Antibody recognition of a DUF86 domain-containing protein

The target is a DUF86 domain-containing protein from Hymenobacter, or possibly one domain of it, and the binder is an antibody Fv. All structures and binding effects described here are predicted by computation, not measured.

Target sequence: MKEGRIDSRQRLLHMLEAIAEVQGFVAGVSRAEFDLDHRTLFACVRGVEILGEAARHVADEIKAQYPEINWRGIVDLRNFVVHQYFAIDNEALWLVIHDHLPVLKPQLERVLQALSV

Starting design: VH: EVQLQESGPSLVKPSQTLSLTCSVTGDYIIFSDSSWIRKFPGNKLEYMGYILTNGLTNYHPSLKSRISITRDTSKNQYYLQLNSVTTEDTATYYCARRGLEYWGQGTSVTVSS VL: DIVLTQSPATLSVTPGDSVSLSCRASQSVNESLHWYQQKSHESPRLLIKYASILGSGIPSRFSGSGSGTDFTLSINSVETEDFGMYFCQQRHLGKWTFGGGTKLEIK

Predicted complex (target, then binder):
């Protein structure tokens, strides 16, 4: 049996956990507070890195069934953060967290439900 | 110093595709967000959308079926395509970056037969 | 969609006056409310981001306040270079919209 479907279910669980943790880190945090709190900034960066890495390992067969999800963009989130490892782009990170993660979360939940047998 | 410059046609016929280029100097578009905004006659501003360095896009819902924002990082340029234009798309078009902190000078586009 | 209502539509003042411009959102945008200035024949210029954070290079006579639905841009001692259009913009949940603007003009 090919393991791609079972492994992809686990990767989706990792993606959803990373999103939930990042959303928890910024809950009730103003932008002014976010900019000054290095612990929260680093935690969010790491959460976004985990999200992108897990997405890289989702099987191409699964990704092809959900073209409404920008899988390549999610994988590339890590490259965005790696490129700035010595300086965080706070505006870009804020946009990812507040504009993109809330849309992505329910999309991934639907994919996970389809894979849970 | 960051400079943005819009370029493209000043006149487009109805039903055609409007294509604009934003050329960036003093900054690299591989960082942060890159946006398009337009100002209609009568001083009304409309956010159109942005693209992040990783290719994620965010489009205004009213434009989502007609708009495409793309980039070429080797040329340090990003692009707007707006399909099926009408006279209501007549506006001054701006590119802007880093959470709309940096703006181009704007380019006037008229949609007319 | 989130509608931003700016008031007044026009505000006539004498240089040296202190003024407040209002932006009201149709639903909460938390602190994701931003202010721009646009003078004749110029591009918009960021004044205030996230309700109260002063933009780079913006004079300290500008300040912003508010959260949720009611926001204010304040200009302490208006200067002749401050006349022009002022727009608010919200970014809540990626649904970016602009207000209709307030024209600040000389009395």
């Amino acid at each position: 049996m090919k393991e791609g479907r079972i492994d992809s279910r686990q990767r989706l669980l990792h993606m959803l956990e990373a999103i939930a943790e990042v959303q928890g880190f910024v809950a009730g945090v103003s932008r002014a507070e976010f900019d000054l709190d290095h612990r929260t900034l680093f935690a969010c960066v790491r959460g976004v890195e985990i999200l992108g890495e897990a997405a890289r390992h989702v099987a191409d067969e699964i990704k092809a069934q959900y073209p409404e999800i920008n899988w390549r963009g999610i994988v590339d989130l890590r490259n965005f953060v790696v490129h700035q490892y010595f300086a965080i782009d706070n505006e870009a990170l804020w946009l990812v967290i507040h504009d993109h993660l809330p849309v992505l979360k329910p999309q991934l939940e639907r994919v996970l439900q389809a894979l849970s047998v | 110093e960051v400079q943005l410059q819009e370029s493209g046609p000043s006149l487009v016929k109805p039903s055609q595709t409007l294509s604009l280029t934003c050329s960036v100097t003093g900054d690299y578009i591989i960082f942060s967000d890159s946006s398009w905004i337009r100002k209609f006659p009568g001083n009304k501003l409309e956010y159109m959308g942005y693209i992040l360095t990783n290719g994620l896009t965010n489009y205004h819902p009213s434009l989502k079926s007609r708009i495409s924002i793309t980039r070429d990082t080797s040329k340090n340029q990003y692009y707007l395509q707006l399909n099926s234009v009408t006279t209501e798309d007549t506006a001054t078009y701006y590119c802007a970056r880093r959470g709309l902190e940096y703006w181009g000078q704007g380019t006037s586009v008229t949609v007319s037969s | 969609d989130i509608v931003l209502t700016q008031s007044p539509a026009t505000l006539s003042v004498t240089p040296g006056d202190s003024v407040s411009l209002s932006c009201r959102a149709s639903q909460s945008v938390n602190e994701s409310l931003h202010w721009y200035q646009q003078k004749s024949h110029e591009s918009p210029r960021l004044l205030i981001k996230y309700a109260s954070i002063l933009g780079s290079g913006i004079p300290s006579r500008f300040s912003g306040s508010g959260s949720g639905t009611d926001f204010t841009l304040s200009i302490n001692s208006v200067e002749t270079e401050d006349f022009g259009m002022y727009f608010c913009q919200q970014r809540h949940l990626g649904k970016w919209t602009f207000g209709g603007g307030t024209k600040l003009e000389i009395k």

Numbering runs sequentially along each chain. H: and L: mark the binder's heavy and light chains, and residues without a prefix belong to the target.

The starting design sits on a largely helical surface. H:Y50 hydrogen-bonds to D99 and H100, while L:W96 rests on L95 and bonds to D99. L:R91 forms a salt bridge with E91, and L:Y50 lies against R31 and W94. Other heavy-chain residues reach G73, F80, H83 and D89. Each candidate is compared with the parent, the best design so far.

1. F to Y at position H:31, with G to Y at position L:94, gives a predicted loss. In the parent, H:F31 lies against H83 and the backbone of L:G94 bonds to D99. The candidate has no reliable pose, so neither the added hydroxyl nor the new ring can be singled out.

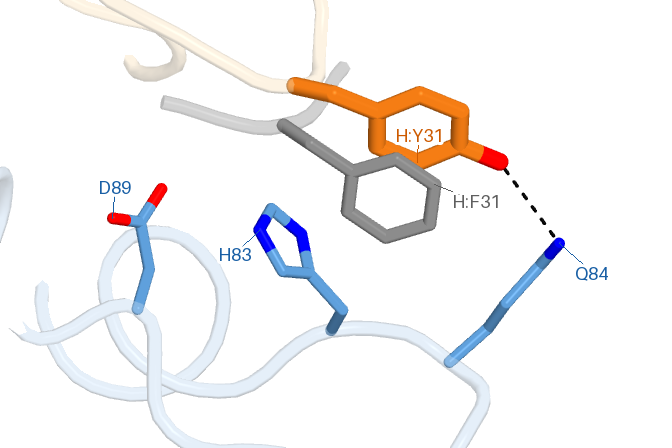
F to Y at H:31 near H83, Q84 and D89, with the old side chain gray, the new one orange and target residues blue. The close-ups each come from a single predicted structure, whose polar contacts are dashed; the text follows the consensus of the predictions, so the two can differ.

2. L to Y at position H:52 and G to E at position L:94 also bring a predicted loss. H:L52 only grazes L95, V96 and H100. Tyrosine may crowd that spot, or glutamate may repel D99, but the candidate's placement is too uncertain to tell.

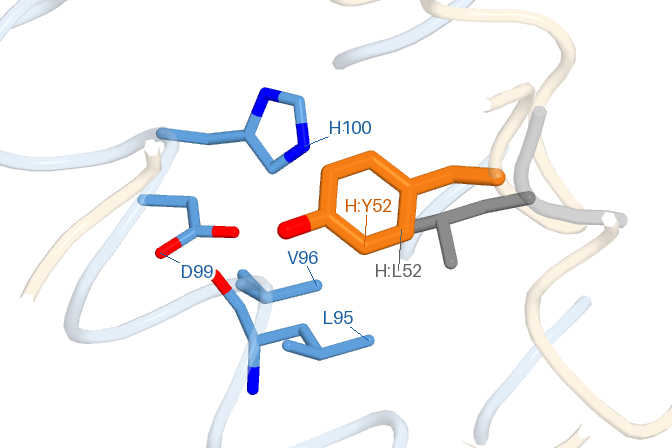
L to Y at H:52, overlaid on the parent's pose near L95, V96, D99 and H100.

3. L to V at position H:52, alone, is a predicted loss. The pose becomes uncertain, which leucine's marginal contacts do little to explain. Its particular shape may suit the CDR-H2 loop.

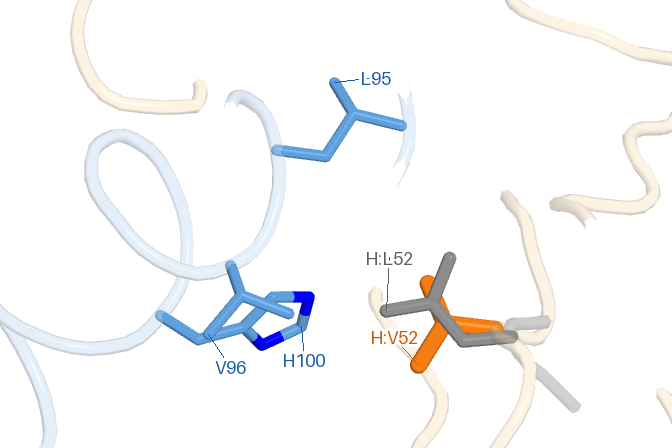
L to V at H:52, overlaid on the parent's pose near L95, V96 and H100.

4. Y to F at position H:50 leads to a predicted loss. Phenylalanine keeps the ring that lies against H100 but lacks the hydroxyl for bonding to D99 and H100. No dependable pose emerges, suggesting that these bonds help locate the binder.

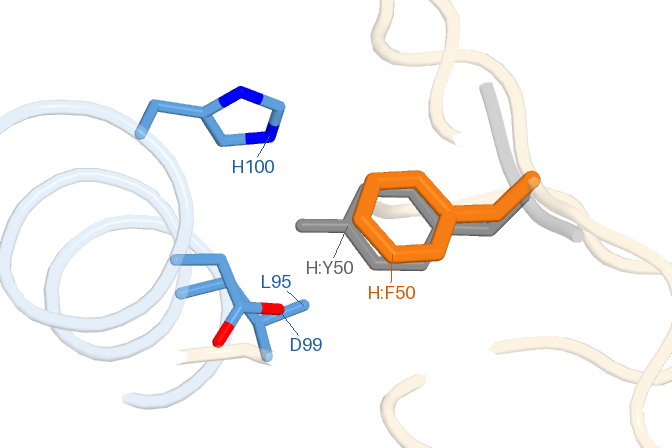
Y to F at H:50, overlaid on the parent's pose near L95, D99 and H100.

5. For Y to S at position L:50, the prediction is a loss. The tyrosine bonds to R31 and E91 and presses against R31 and W94. Serine retains a hydroxyl but probably lacks the reach and surface for either job, and the binding mode is unresolved.

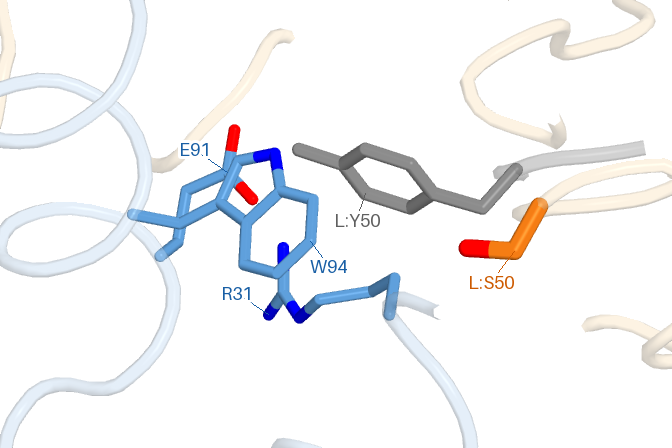
Y to S at L:50, overlaid on the parent's pose near R31, E91 and W94.

6. Y to H at position H:50, paired with E to K at position L:31, yields a predicted loss. Histidine can hydrogen-bond but may fall short of D99 and H100, while L:E31 only brushes S30 in the parent. With no settled pose, the effects cannot be separated.

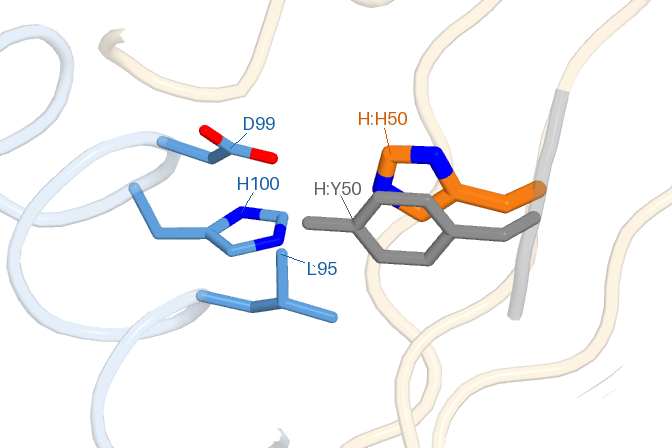
Y to H at H:50, overlaid on the parent's pose near L95, D99 and H100.

7. R to E at position L:91 produces a predicted loss. Arginine pairs with the target's E91, and glutamate would turn that attraction into repulsion. This plausibly explains why the candidate cannot be placed reliably.

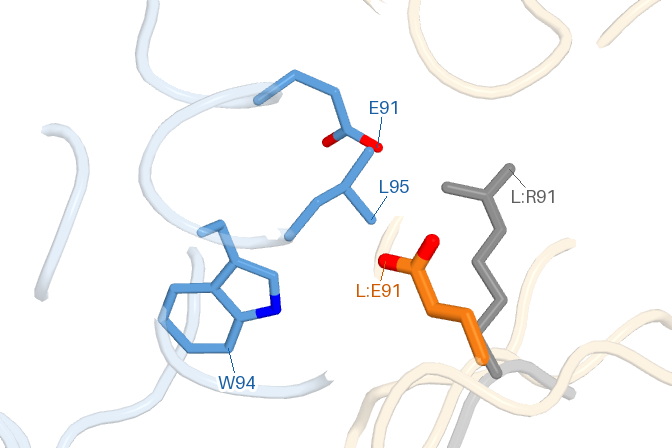
R to E at L:91, overlaid on the parent's pose near E91, W94 and L95.

8. A candidate with G to H at position H:99 and Y to E at position L:50 shows a predicted loss. H:G99 sits at the edge of E91, where a side chain may not fit. Glutamate at L:50 could attract R31, but it gives up the ring against W94 and brings negative charge near E91. The pose is uncertain, and either edit may be responsible.

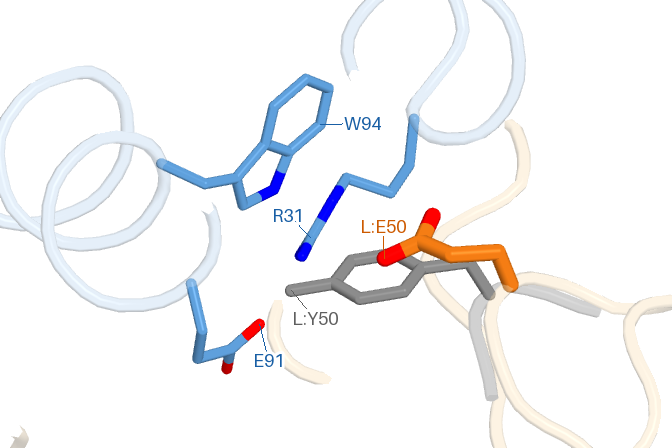
Y to E at L:50, overlaid on the parent's pose near R31, E91 and W94.

9. Y to K at position H:50 and N to P at position H:54 together make a predicted loss. Lysine might pair with D99 but offers H100 no ring, and proline lacks the amide with which H:N54 bonds to the G73 backbone. No trustworthy pose shows which matters.

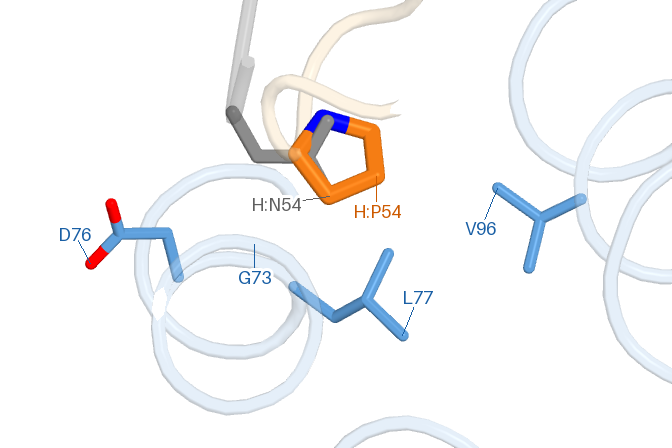
N to P at H:54, overlaid on the parent's pose near G73, D76, L77 and V96.

10. N to P at position H:54, by itself, gives a predicted gain and is carried forward. The bond to G73 gives way to one from the binder's backbone to N70, and H:L56 leaves N70. Proline may hold CDR-H2 in a favorable turn. The result also implicates the lysine in candidate 9.

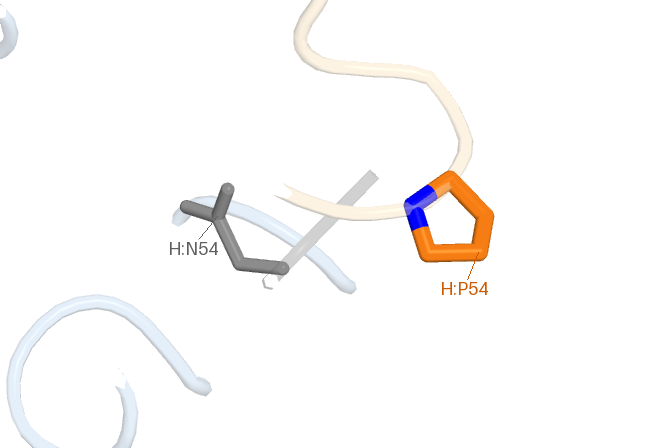
N to P at H:54, with the old binder overlaid on the new pose and no target residue close enough to draw.

11. On the new parent, Y to F at position H:50 causes a large predicted loss. The tyrosine here lies against L95 and H100 and still bonds to D99 and H100. Removing its hydroxyl again leaves no firm pose, strengthening the case for those bonds.

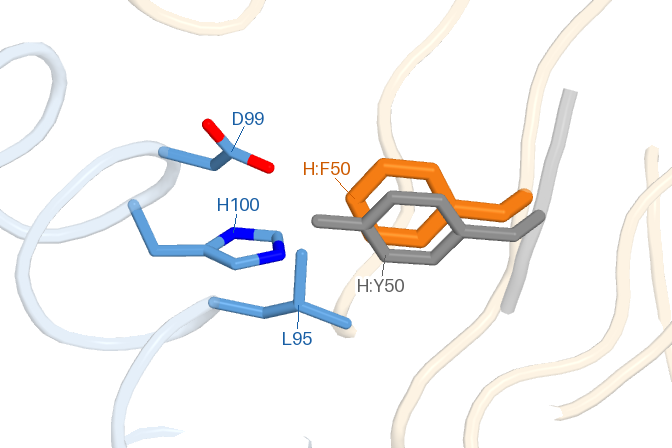
Y to F at H:50 near L95, D99 and H100.

12. N to F at position H:58, with W to F at position L:96, results in a predicted loss. H:F58 rests against D99, which asparagine only skimmed, while the smaller L:F96 loses steady contact with L95. Trading hydrophobic packing for a ring beside a carboxylate looks unfavorable, though neither edit is isolated.

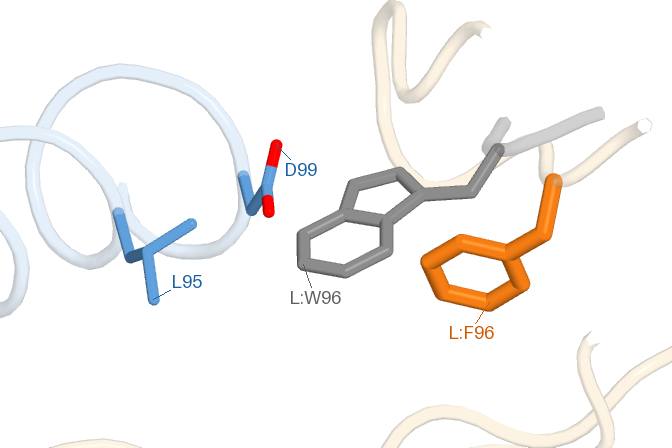
W to F at L:96 near L95 and D99.

13. G to R at position H:99 brings a large predicted loss. Nearby E91 might seem to invite a positive charge, yet no convincing pose is found. Together with candidate 8, this suggests that CDR-H3 needs glycine's small size or flexibility here.

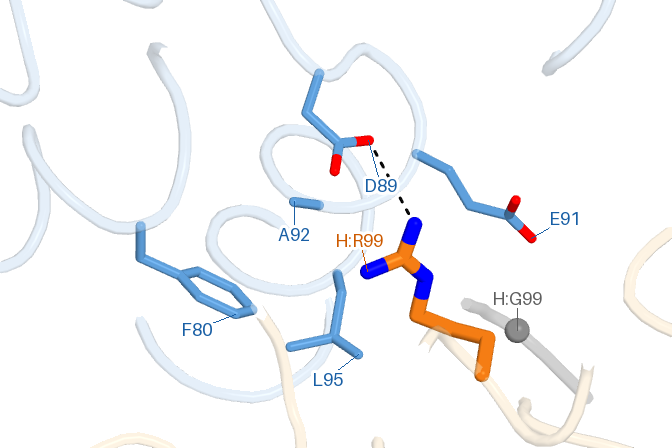
G to R at H:99 near F80, D89, E91, A92 and L95.

14. With L to P at position H:56, the predicted loss is large. The parent's leucine lies against F80 and H100. Proline has less reach and restricts the backbone, and either could explain the candidate's ill-defined placement.

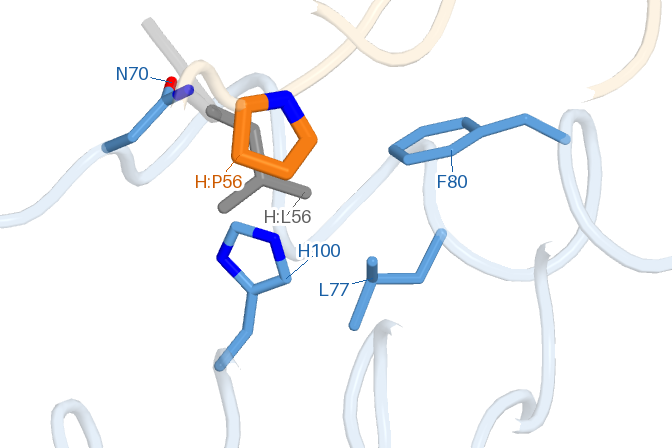
L to P at H:56 near N70, L77, F80 and H100.

15. I to S at position H:29 yields a large predicted gain and joins the parent. Neither residue holds a steady target contact, so the effect is probably indirect, through the shape of CDR-H1. H:F31 now meets F80 and H:L56 meets G73, while H:T53 leaves F80 and H:P54 loses its bond to N70.

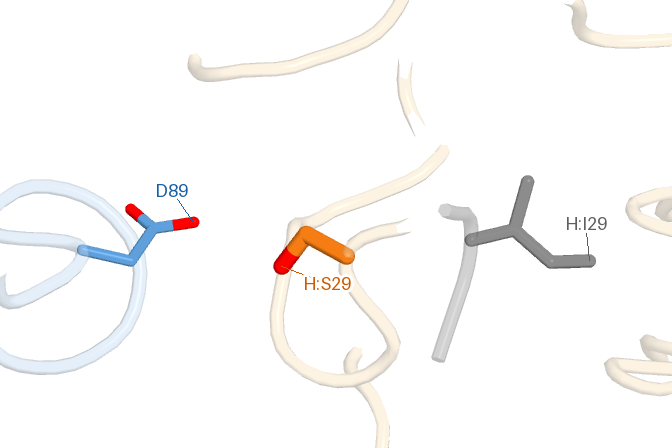
I to S at H:29, with the old binder overlaid on the new pose near D89.

16. Y to R at position L:50 is a large predicted loss. Arginine could pair with E91, but it would face R31 with like charge and replace the ring against R31 and W94. The pose is unresolved, as with serine and glutamate, pointing to a need for tyrosine's shape and bonding together.

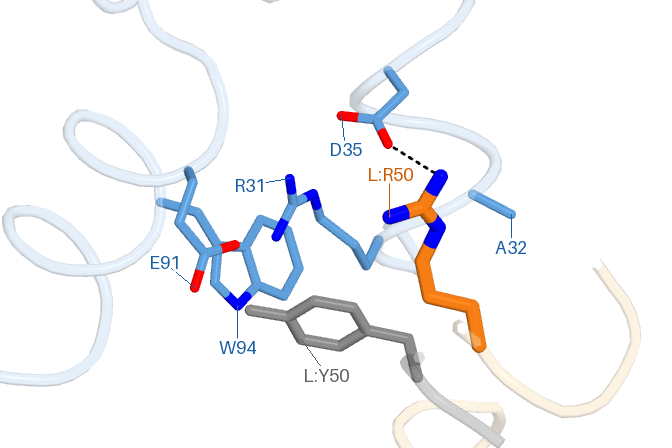
Y to R at L:50 near R31, A32, D35, E91 and W94.

17. S to M at position H:29 gives a predicted loss. Methionine likewise makes no steady target contact. H:L56 leaves G73, but H:S32 gains a backbone bond to D89, H:Y50 settles against H100 and H:T53 returns to F80. These contacts do not explain the loss; the loop may prefer a small polar residue to either hydrophobic one.

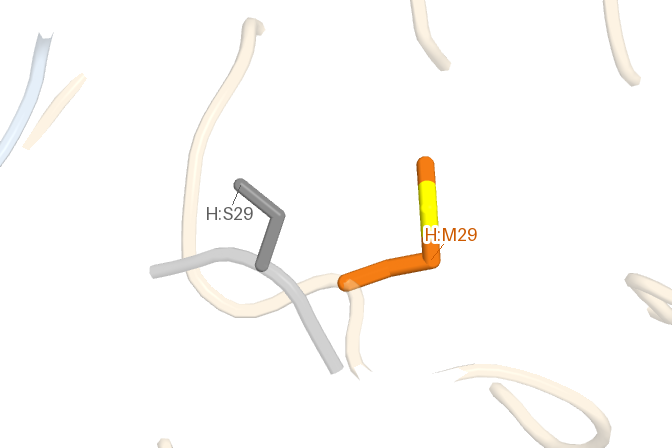
S to M at H:29, with the old binder overlaid on the new pose and no target residue close enough to draw.

18. D to S at position H:33 and G to Y at position H:55 give a predicted gain, and both are kept. Serine removes a negative charge near E91, though it only grazes L95, against which aspartate rested. H:Y55 preserves glycine's backbone bond to N70 and lays its ring against R72 and D76. Elsewhere, H:I30 reaches F80 and H:F31 reaches V81 and A92, while H:L56 leaves G73. Charge relief and added packing may both contribute, but neither edit is tested alone.

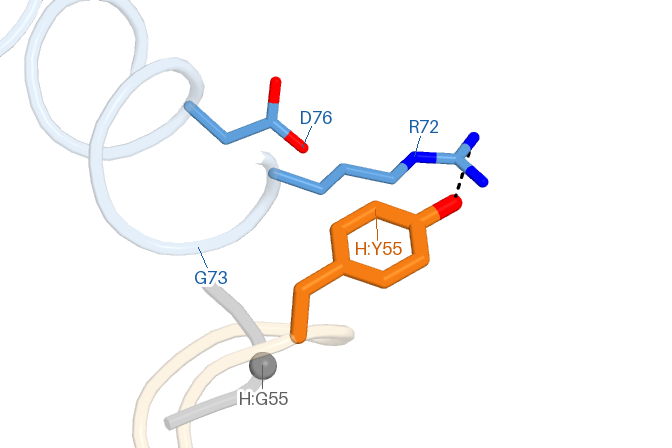
G to Y at H:55 near R72, G73 and D76.

Candidate 18 is the best design overall, with a confidently modelled interface and a large predicted gain over the start. It carries H:S29, H:S33, H:P54 and H:Y55, and its light chain is unchanged.

Final design: VH: EVQLQESGPSLVKPSQTLSLTCSVTGDYSIFSSSSWIRKFPGNKLEYMGYILTPYLTNYHPSLKSRISITRDTSKNQYYLQLNSVTTEDTATYYCARRGLEYWGQGTSVTVSS VL: DIVLTQSPATLSVTPGDSVSLSCRASQSVNESLHWYQQKSHESPRLLIKYASILGSGIPSRFSGSGSGTDFTLSINSVETEDFGMYFCQQRHLGKWTFGGGTKLEIK

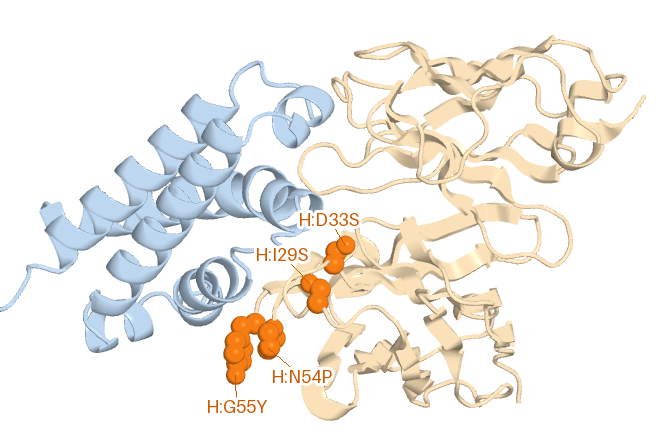
The final complex, with the target pale blue, the binder pale orange and side chains that differ from the start as orange spheres.

Against this target, the predictions favor polar anchors around hydrophobic packing. Tyrosine at H:50 serves D99 and H100, tyrosine at L:50 serves R31, E91 and W94, and arginine at L:91 pairs with E91. In the final model, H:F31 covers L77, F80, V81, A92 and V96, supported by leucines at H:52 and H:56. L:W96 covers L95, and H:S32 and H:R98 engage D89.

The predictions also favor residues that probably shape the loops: serine at H:29, proline at H:54 and glycine at H:99. A small neutral residue at H:33 and a ring at H:55 are favored as a pair. They disfavor replacing either anchoring tyrosine, placing negative charge against E91, adding bulk at H:99, and putting valine at H:52 or proline at H:56. Larger residues at L:94 and a smaller ring at L:96 also fare poorly, though only in combination with other edits.